# Designing a helical minibinder against peroxiredoxin sll1621

The site on peroxiredoxin sll1621 from Synechocystis sp. posed a problem of mixed chemistry. Acidic loops lay beside helices bearing amides, hydroxyls and an arginine, with nonpolar patches scattered among them. Polar groups are already well served by water, so a binder covering them has to offer suitable partners in return.

Target sequence: MTPERVPSVVFKTRVRDESVPGPNPYRWEDKTTEQIFGGKKVVLFSLPGAFTPTCSSNHLPRYEQLFEEFQALGVDDIICLSVNDAFVMFQWGKQIGADKVKLLPDGNGEFTRKMGMLVEKSNLGFGMRSWRYSMFVNDGKIEKMFIEPEFGDNCPVDPFECSDADTMLAYLKGAEAPGVSEPVKAFVG

Starting minibinder, 66 residues: SEAVRELFAESQAALQQIQQALGYYFQRRREAGGSPDAAELDAIIEALHERQQEVFRLRRFLRKLL

A model of the two together, with the target as the first chain:
């Protein structure tokens, strides 16, 4: 179920470009998996959608707040991924004030589908969206994944118990100390 | 067991209350900017995240018993 490496895709993003005239100096830019993950230590978290309550008031803001602590542990980038287009992600980032966390639009859902995390949320009128999860990726290799429980289509709830920033930070602090057990496996035994 | 299911349900209600409070205080914190209120709001948010972590751990444990 969990892949060993992040899947190869092309993300359709928009980037600031001062050479574009007018009040919206932005252009389209394709970014590949290699450009995003290659040679880097990345914390990525994925969520059901921009502008939604849990995503906007808890999940994203906490990663933003703790960004420097992740940097101190050697994390190069923190990425918030969602099955939303680049225009939606941009406006959401402005609304939240996310300056440190990078917002990555997976608007076609291709990365999410290849990760096995694409689910129906037609019960909410969302269409296909990402299940909530987080992962630590080292040069494209997925070293740890925290996948929210009750995975499935049209889940009547939105579980949020393990993909949060505090759980990821604790994992990374433990990974630097010998003999640290995995949070979820430690409970299972 | 029925006791485990009841405690799990109670933990969900507790988590919802914590997460509603986090939403409220996150918004208050954004509005405060660099004002003198910011430090107190940060402390409240930290305390709520600590409580959330406790409930997360309990729920992960209870799920293994369900």
């Amino acid at each position: 179920m969990t892949p060993e490496r992040v899947p190869s895709v092309v993300f359709k993003t928009r980037v600031r470009d001062e050479s574009v005239p007018g009040p919206n100096p932005y252009r389209w830019e394709d970014k590949t998996t290699e450009q995003i993950f290659g040679g880097k230590k990345v914390v990525l978290f994925s969520l059901p959608g921009a502008f939604t309550p849990t995503c906007s008031s808890n999940h994203l803001p906490r990663y933003e707040q703790l960004f420097e602590e992740f940097q101190a542990l050697g994390v190069d980038d923190i990425i918030c991924l969602s099955v939303n287009d680049a225009f939606v992600m941009f406006q959401w980032g402005k609304q939240i004030g996310a300056d440190k966390v990078k917002l990555l639009p997976d608007g076609n859902g291709e990365f999410t589908r290849k990760m096995g995390m694409l689910v129906e949320k037609s019960n909410l009128g969302f269409g296909m969206r990402s299940w909530r999860y987080s992962m630590f990726v080292n040069d494209g290799k997925i070293e740890k994944m925290f996948i929210e429980p009750e995975f499935g289509d049209n889940c009547p709830v939105d579980p949020f118990e393990c993909s949060d920033a505090d759980t990821m930070l604790a994992y990374l602090k433990g990974a630097e100390a010998p003999g640290v057990s995995e949070p979820v496996k430690a409970f299972v035994g | 067991s029925e006791a485990v299911r009841e405690l799990f349900a109670e933990s969900q209600a507790a988590l919802q209350q914590i997460q509603q409070a986090l939403g409220y205080y996150f918004q208050r914190r954004r509005e405060a900017g660099g004002s003198p209120d910011a430090a107190e709001l940060d402390a409240i948010i930290e305390a709520l995240h600590e409580r959330q972590q406790e409930v997360f751990r309990l729920r992960r444990f209870l799920r293994k018993l369900l």

Every structure and every effect on binding described here came from computation rather than experiment.

In the starting model, binder helix 1 laid Phe26 against target Ser57 and Pro61. Helix 2 paired Glu46 with target Arg62 and presented Phe56, Arg59, Arg60 and Arg63 to the loop around target Glu161. Each round altered the working design, meaning the best one so far, and its swaps were kept only if the prediction improved.

## The target's helical face

In round 1, asparagine went in place of Leu22 on binder helix 1, and the modelled interface improved. Leucine had only grazed target Ser57 and Asn58, whereas asparagine settled against Asn58. Binder Gln19 also reached that residue, and binder Phe26 gained packing on target Gln65 and Ile96. A small amide may have fitted better among these particular neighbours. Asn22 entered the working design.

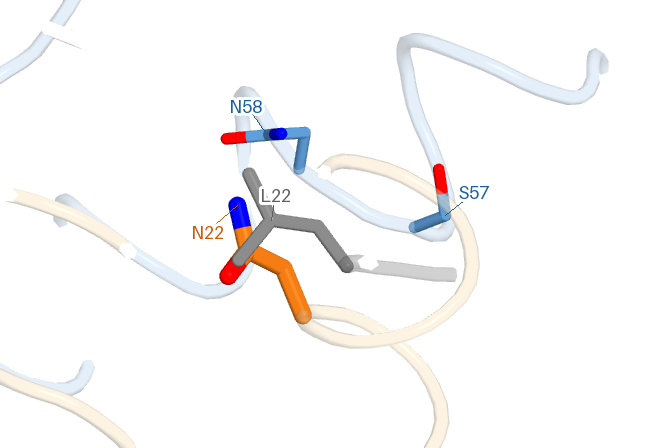
Asparagine (orange) in place of binder Leu22 (gray), with target Ser57 and Asn58 (blue). Only one of the repeated predictions is pictured each time, with dashes for its possible hydrogen bonds; some don't hold up in repeat predictions, and the text doesn't count them.

Round 2 put tyrosine in place of binder Phe26 and was predicted to be neutral. Phenylalanine had rested on target Pro61, Glu64, Gln65 and Ile96. Tyrosine kept the Pro61 contact and hydrogen-bonded to Gln65, apparently an even exchange of packing for a polar bond.

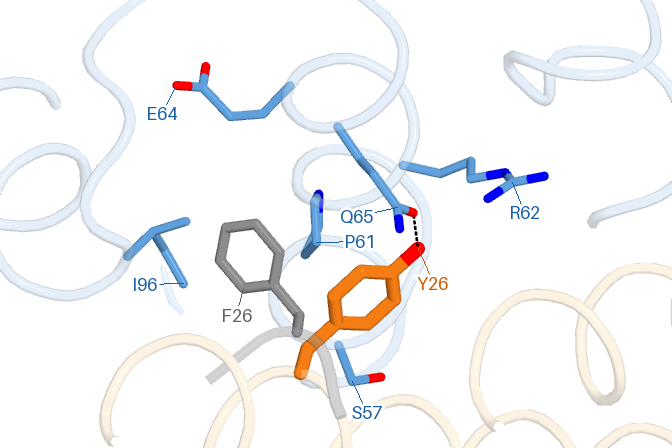
Tyrosine in place of binder Phe26, with target Pro61, Glu64, Gln65 and Ile96.

Round 3 combined tyrosine in place of Phe26 with two helix 2 swaps, aspartate in place of Glu46 and lysine in place of Phe56. Computed binding held level. Tyrosine behaved as before, and the shorter acid still reached target Arg62. Lysine gave up the ring's packing on target Phe160 and Asp164, but stayed against Glu161 and formed a salt bridge with Asp164.

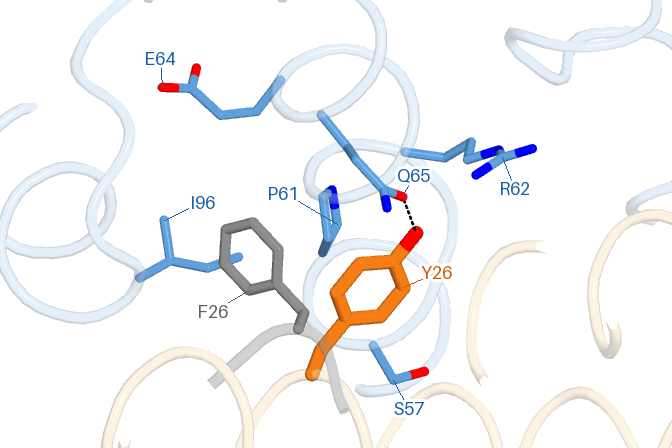
Tyrosine in place of binder Phe26, near target Pro61, Arg62 and Gln65.

With tyrosine in place of Gln27 on helix 1, round 4 came out behind in the prediction. Glutamine had hydrogen-bonded to the backbone of target Ile96, while the ring only skimmed target Ser56 and Ile96. Contacts were both gained and lost elsewhere, leaving no clear cause for the decline.

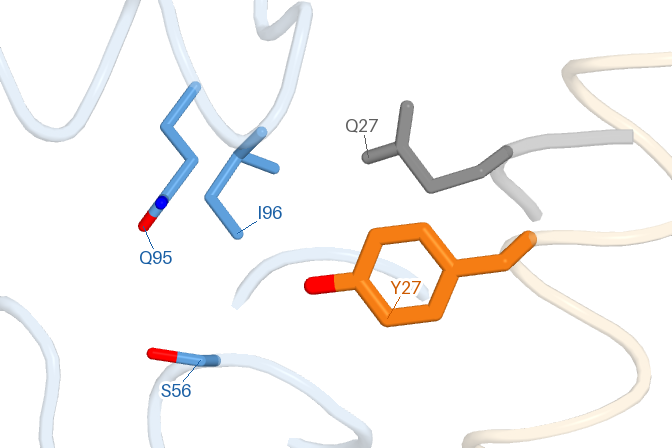
Tyrosine in place of binder Gln27, with target Ser56, Gln95 and Ile96.

Round 5 introduced glutamate in place of Gln19, aspartate in place of Glu46 and lysine in place of Phe56, leaving computed binding about the same. On helix 1, Gln19 had simply leaned on target Asn58; glutamate added hydrogen bonds with target Thr54 and, through backbone, Asn58. Both helix 2 replacements formed their salt bridges again. Binder Phe26 and Arg30 lost contacts with target Ile96, perhaps offsetting the gains.

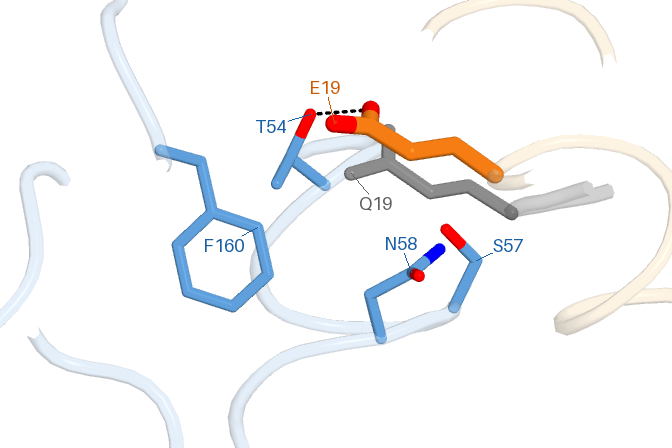
Glutamate in place of binder Gln19, with target Thr54, Ser57 and Asn58.

Serine in place of binder Phe26, in round 6, was predicted to be neutral. The ring's packing disappeared and a hydrogen bond to target Gln65 appeared. This suggested that a polar bond could stand in for aromatic bulk here.

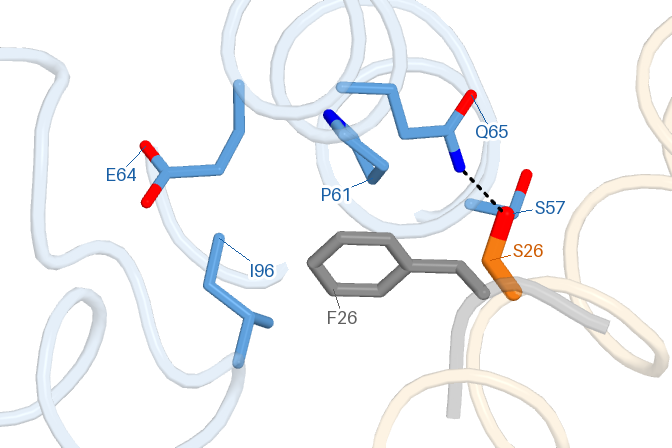
Serine in place of binder Phe26, with target Pro61, Gln65 and Ile96.

## The charged partners of helix 2

Round 7 placed asparagine in place of binder Arg63, and the modelled interface deteriorated sharply. Arginine had lain against target Pro149, Glu150 and Glu161, forming salt bridges with both acids. A short, neutral amide probably could not replace that reach and charge. The variant's position on the target was too uncertain, however, to say what contacts it made.

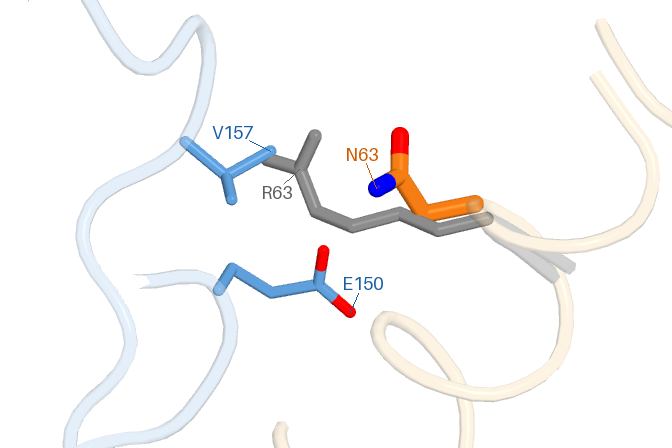
Asparagine in place of binder Arg63, with the old binder laid onto the new pose, near target Glu150 and Val157.

In round 8, asparagine in place of binder Glu46 made no appreciable difference to the prediction. The salt bridge with target Arg62 became a hydrogen bond, and binder Asp42 picked up a bond to target Gln65. A neutral polar partner seemed sufficient for this arginine.

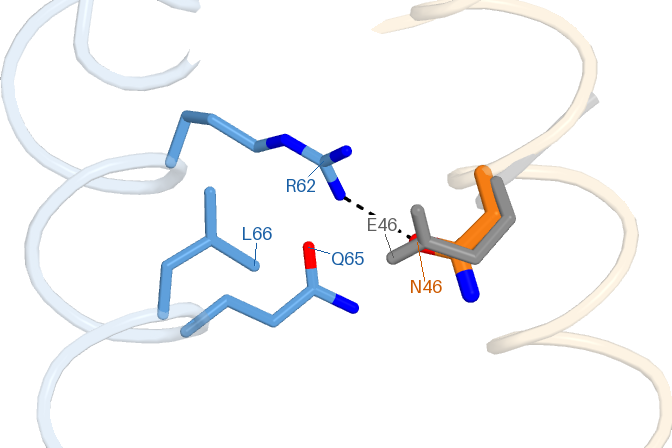
Asparagine in place of binder Glu46, with target Arg62, Gln65 and Leu66.

## Helix 1 and its surroundings

Round 9 brought aspartate in place of Gln19, leucine in place of Asn22 and lysine in place of Gln53, and computed binding went down. Aspartate hydrogen-bonded to target Thr54, Ser57 and Asn58, while leucine lost asparagine's packing on Asn58. On helix 2, lysine exchanged a hydrogen bond to target Asp164 for a salt bridge with Asp166. Added polar contacts thus did not guarantee a gain, and no single swap could be blamed.

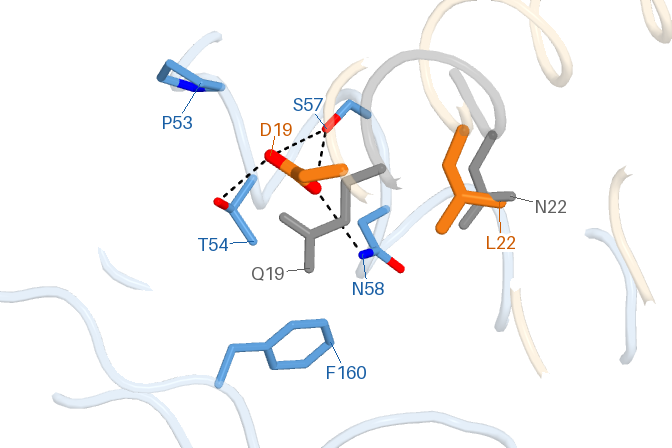
Aspartate in place of binder Gln19 and leucine in place of Asn22, with target Thr54, Ser57 and Asn58.

Leucine in place of binder Gln27 left the prediction level in round 10. The bond to the backbone of target Ile96 vanished, and leucine found no lasting partner. Losing that bond was therefore unlikely, by itself, to explain tyrosine's result in round 4.

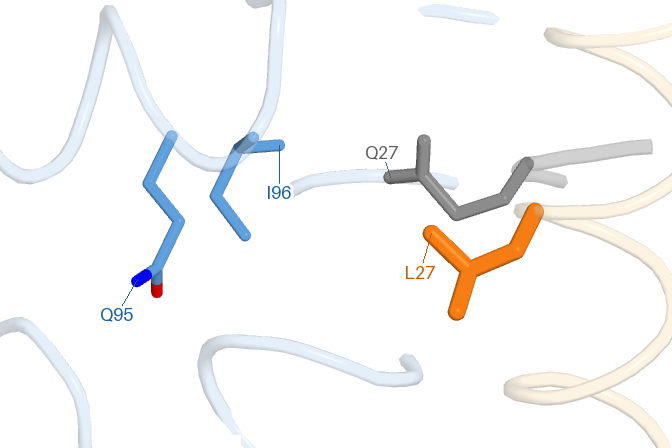
Leucine in place of binder Gln27, with target Gln95 and Ile96.

Round 11 tried histidine in place of Phe8, early in helix 1, and computed binding was essentially unchanged. Both rings merely brushed target Glu161. Binder Arg63 lost its salt bridge to target Glu150 but kept the one to Glu161 and reached the backbone of Gly189, suggesting some freedom in its choice of partners.

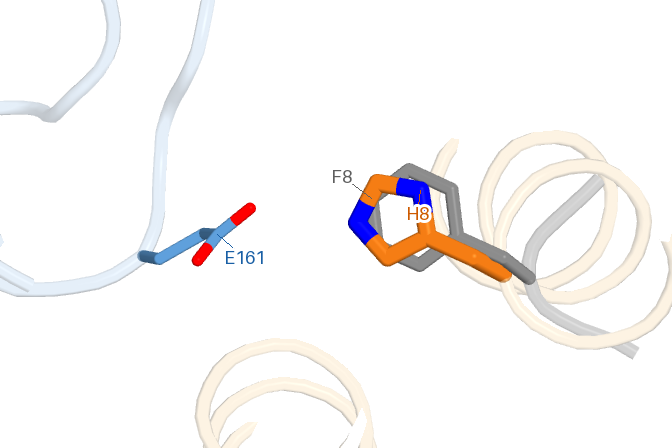
Histidine in place of binder Phe8, with target Glu161.

In round 12, tryptophan in place of binder Gln27 was predicted to be neutral. The indole lay against target Gln95 and Ile96, replacing glutamine's hydrogen bond with packing. Since this larger ring was tolerated, size alone did not seem to explain the tyrosine result either.

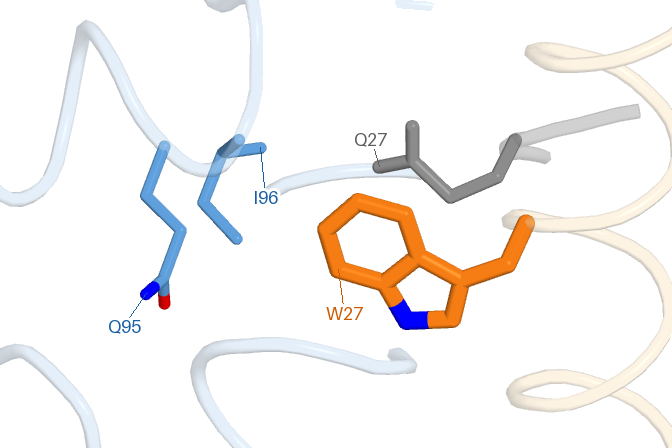
Tryptophan in place of binder Gln27, with target Gln95 and Ile96.

Round 13 joined aspartate in place of Gln19, tyrosine in place of Phe26 and alanine in place of Glu50. The modelled interface neither improved nor deteriorated. Aspartate again bonded to target Thr54, Ser57 and Asn58, and tyrosine lay along target Pro61, Arg62 and Gln65, bonding to the last. Position 50, on helix 2, had no persistent target contact with either side chain. Asp19 was thus tolerated in this company.

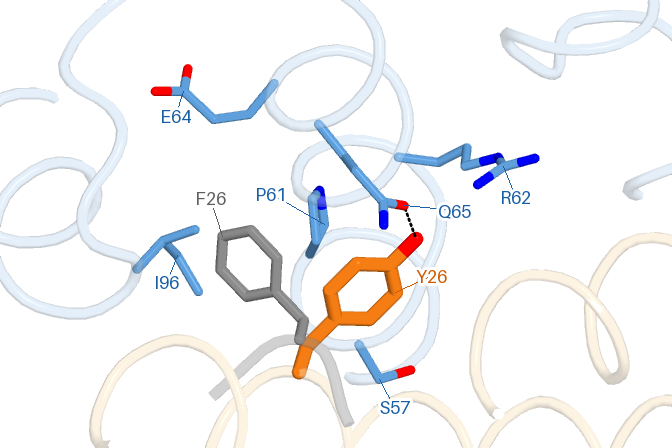
Tyrosine in place of binder Phe26, alongside target Pro61, Arg62 and Gln65.

Round 14 used glutamate in place of Gln19, tyrosine in place of Phe26 and aspartate in place of Glu46, and came out slightly ahead in the prediction. Position 19 shifted from target Asn58 to packing and hydrogen bonding with Thr54. Tyrosine rested on target Pro61 and bonded to Gln65, and aspartate preserved the bridge to target Arg62. The added polar bonds may have suited this face, but the gain belonged to the combination. All three swaps were carried forward.

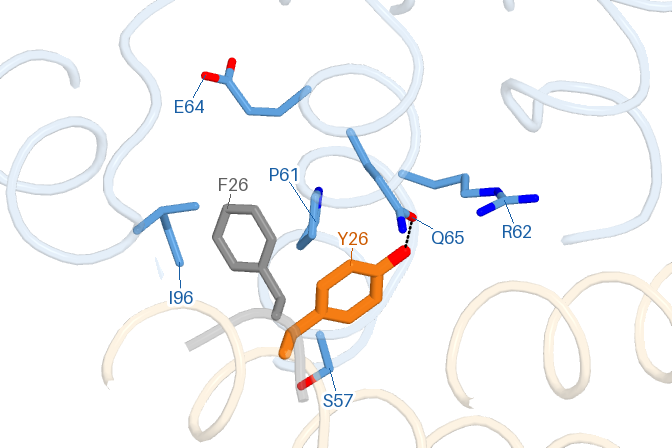
Tyrosine in place of binder Phe26, with target Ser57, Pro61, Arg62 and Gln65.

## The loop around target Glu161

Tyrosine in place of binder Arg60, in round 15, left computed binding about where it was. Arginine had bonded to the backbone of target Glu161 and touched Pro178. Tyrosine instead covered target Pro178 and Gly179 and hydrogen-bonded to Glu182, apparently a comparable arrangement.

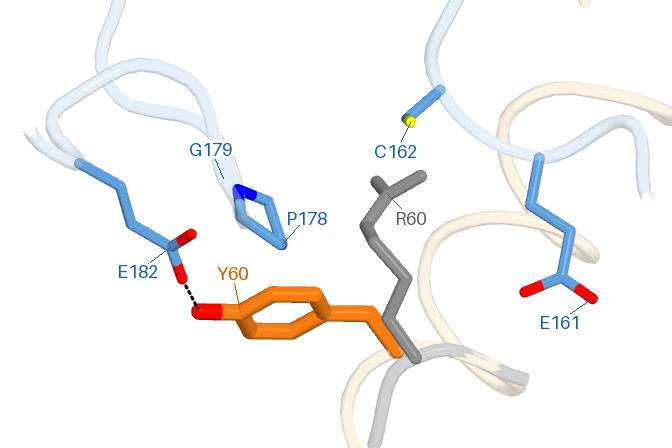
Tyrosine in place of binder Arg60, with target Glu161, Pro178, Gly179 and Glu182.

Round 16 tested lysine in place of binder Phe56 alone, and the swap was predicted to be neutral. Packing on target Phe160 and Asp164 again gave way to a salt bridge with Asp164, while binder Gln53 lost its bond to that acid. Lysine's hydrocarbon stem and charged tip plausibly served this loop about as well as a ring.

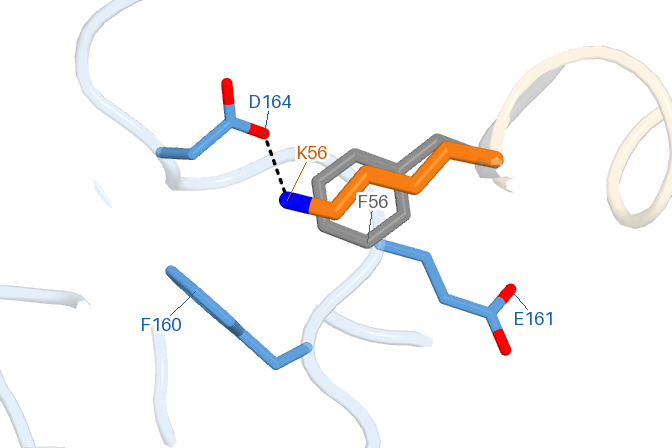
Lysine in place of binder Phe56, with target Phe160, Glu161 and Asp164.

In round 17, threonine in place of Ala14, lysine in place of Arg29 and lysine in place of Phe56 together drew level with the working design in the prediction. On helix 1, position 14 still had no stable partner, and position 29 gained only a glancing contact with target Gln65. Binder Lys56 repeated its bridge to target Asp164 and bonded to the backbone of Phe160.

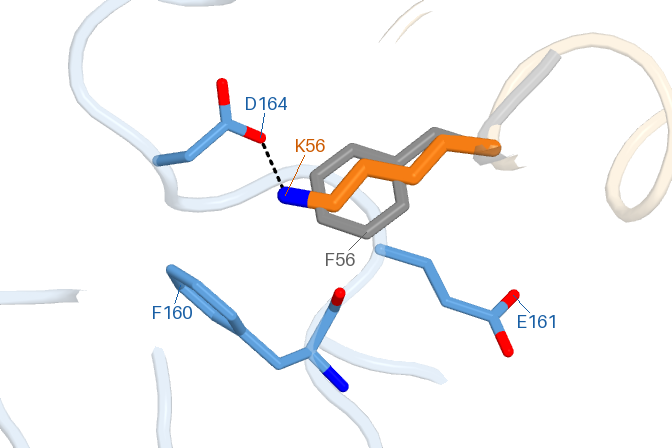
Lysine in place of binder Phe56, beside target Phe160, Glu161 and Asp164.

## The patch around target Asn58

Round 18 put leucine in place of binder Asn22, and computed binding went up. Both side chains made only faint contact with target Ser57 and Asn58 in this setting, so their own contacts did not explain the gain. Binder Glu19, however, gained packing and a hydrogen bond with target Asn58, and binder Asp42 bonded to target Gln65. Leucine was kept. Set against round 1, this suggested that the better residue at position 22 depended on the rest of the binder, possibly on position 19.

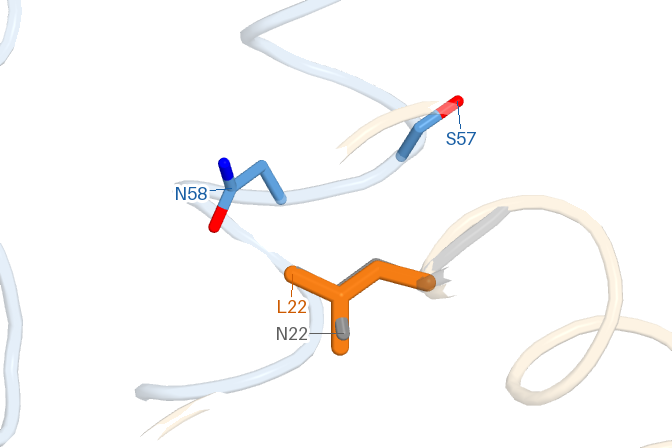
Leucine in place of binder Asn22, with target Ser57 and Asn58.

## The whole interface

Round 18 yielded the best design overall: SEAVRELFAESQAALQQIEQALGYYYQRRREAGGSPDAAELDAIIDALHERQQEVFRLRRFLRKLL

It differed from the start by glutamate in place of Gln19, tyrosine in place of Phe26 and aspartate in place of Glu46. It came out far ahead of the starting design in the prediction, with a confidently modelled interface.

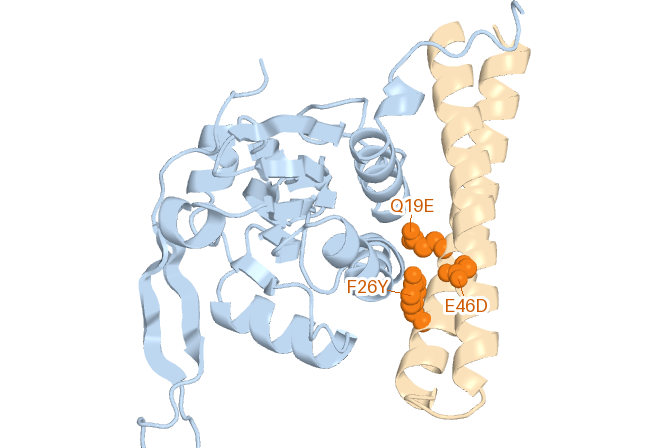
The final complex, with the target pale blue, the binder pale orange and the side chains that differ from the start as orange spheres.

At the acidic loops, the predictions favored a long, positive side chain at binder position 63, where arginine bridged target Glu150 and Glu161. Binder Arg59 and Arg60 also engaged Glu161, although tyrosine served equally at 60. Binder position 56 accepted phenylalanine or lysine, and Gln53 met target Asp164 and Asp166.

On the helical face, the predictions favored a combination: binder Glu19 bonding to target Thr54 and Asn58, Leu22 beside it, Tyr26 spanning target Pro61 and Gln65, and Asp46 paired with target Arg62. Binder positions 26 and 46 also tolerated serine and asparagine, respectively. Binder Arg30, Asp42, His49 and Gln52 completed this face but were never varied.

The swaps to avoid, by these predictions, were asparagine at 63, tyrosine at 27, and the trio of Asp19, Leu22 and Lys53. Overall, the models favored keeping Arg63 and judging the residues facing the target's helices as a group.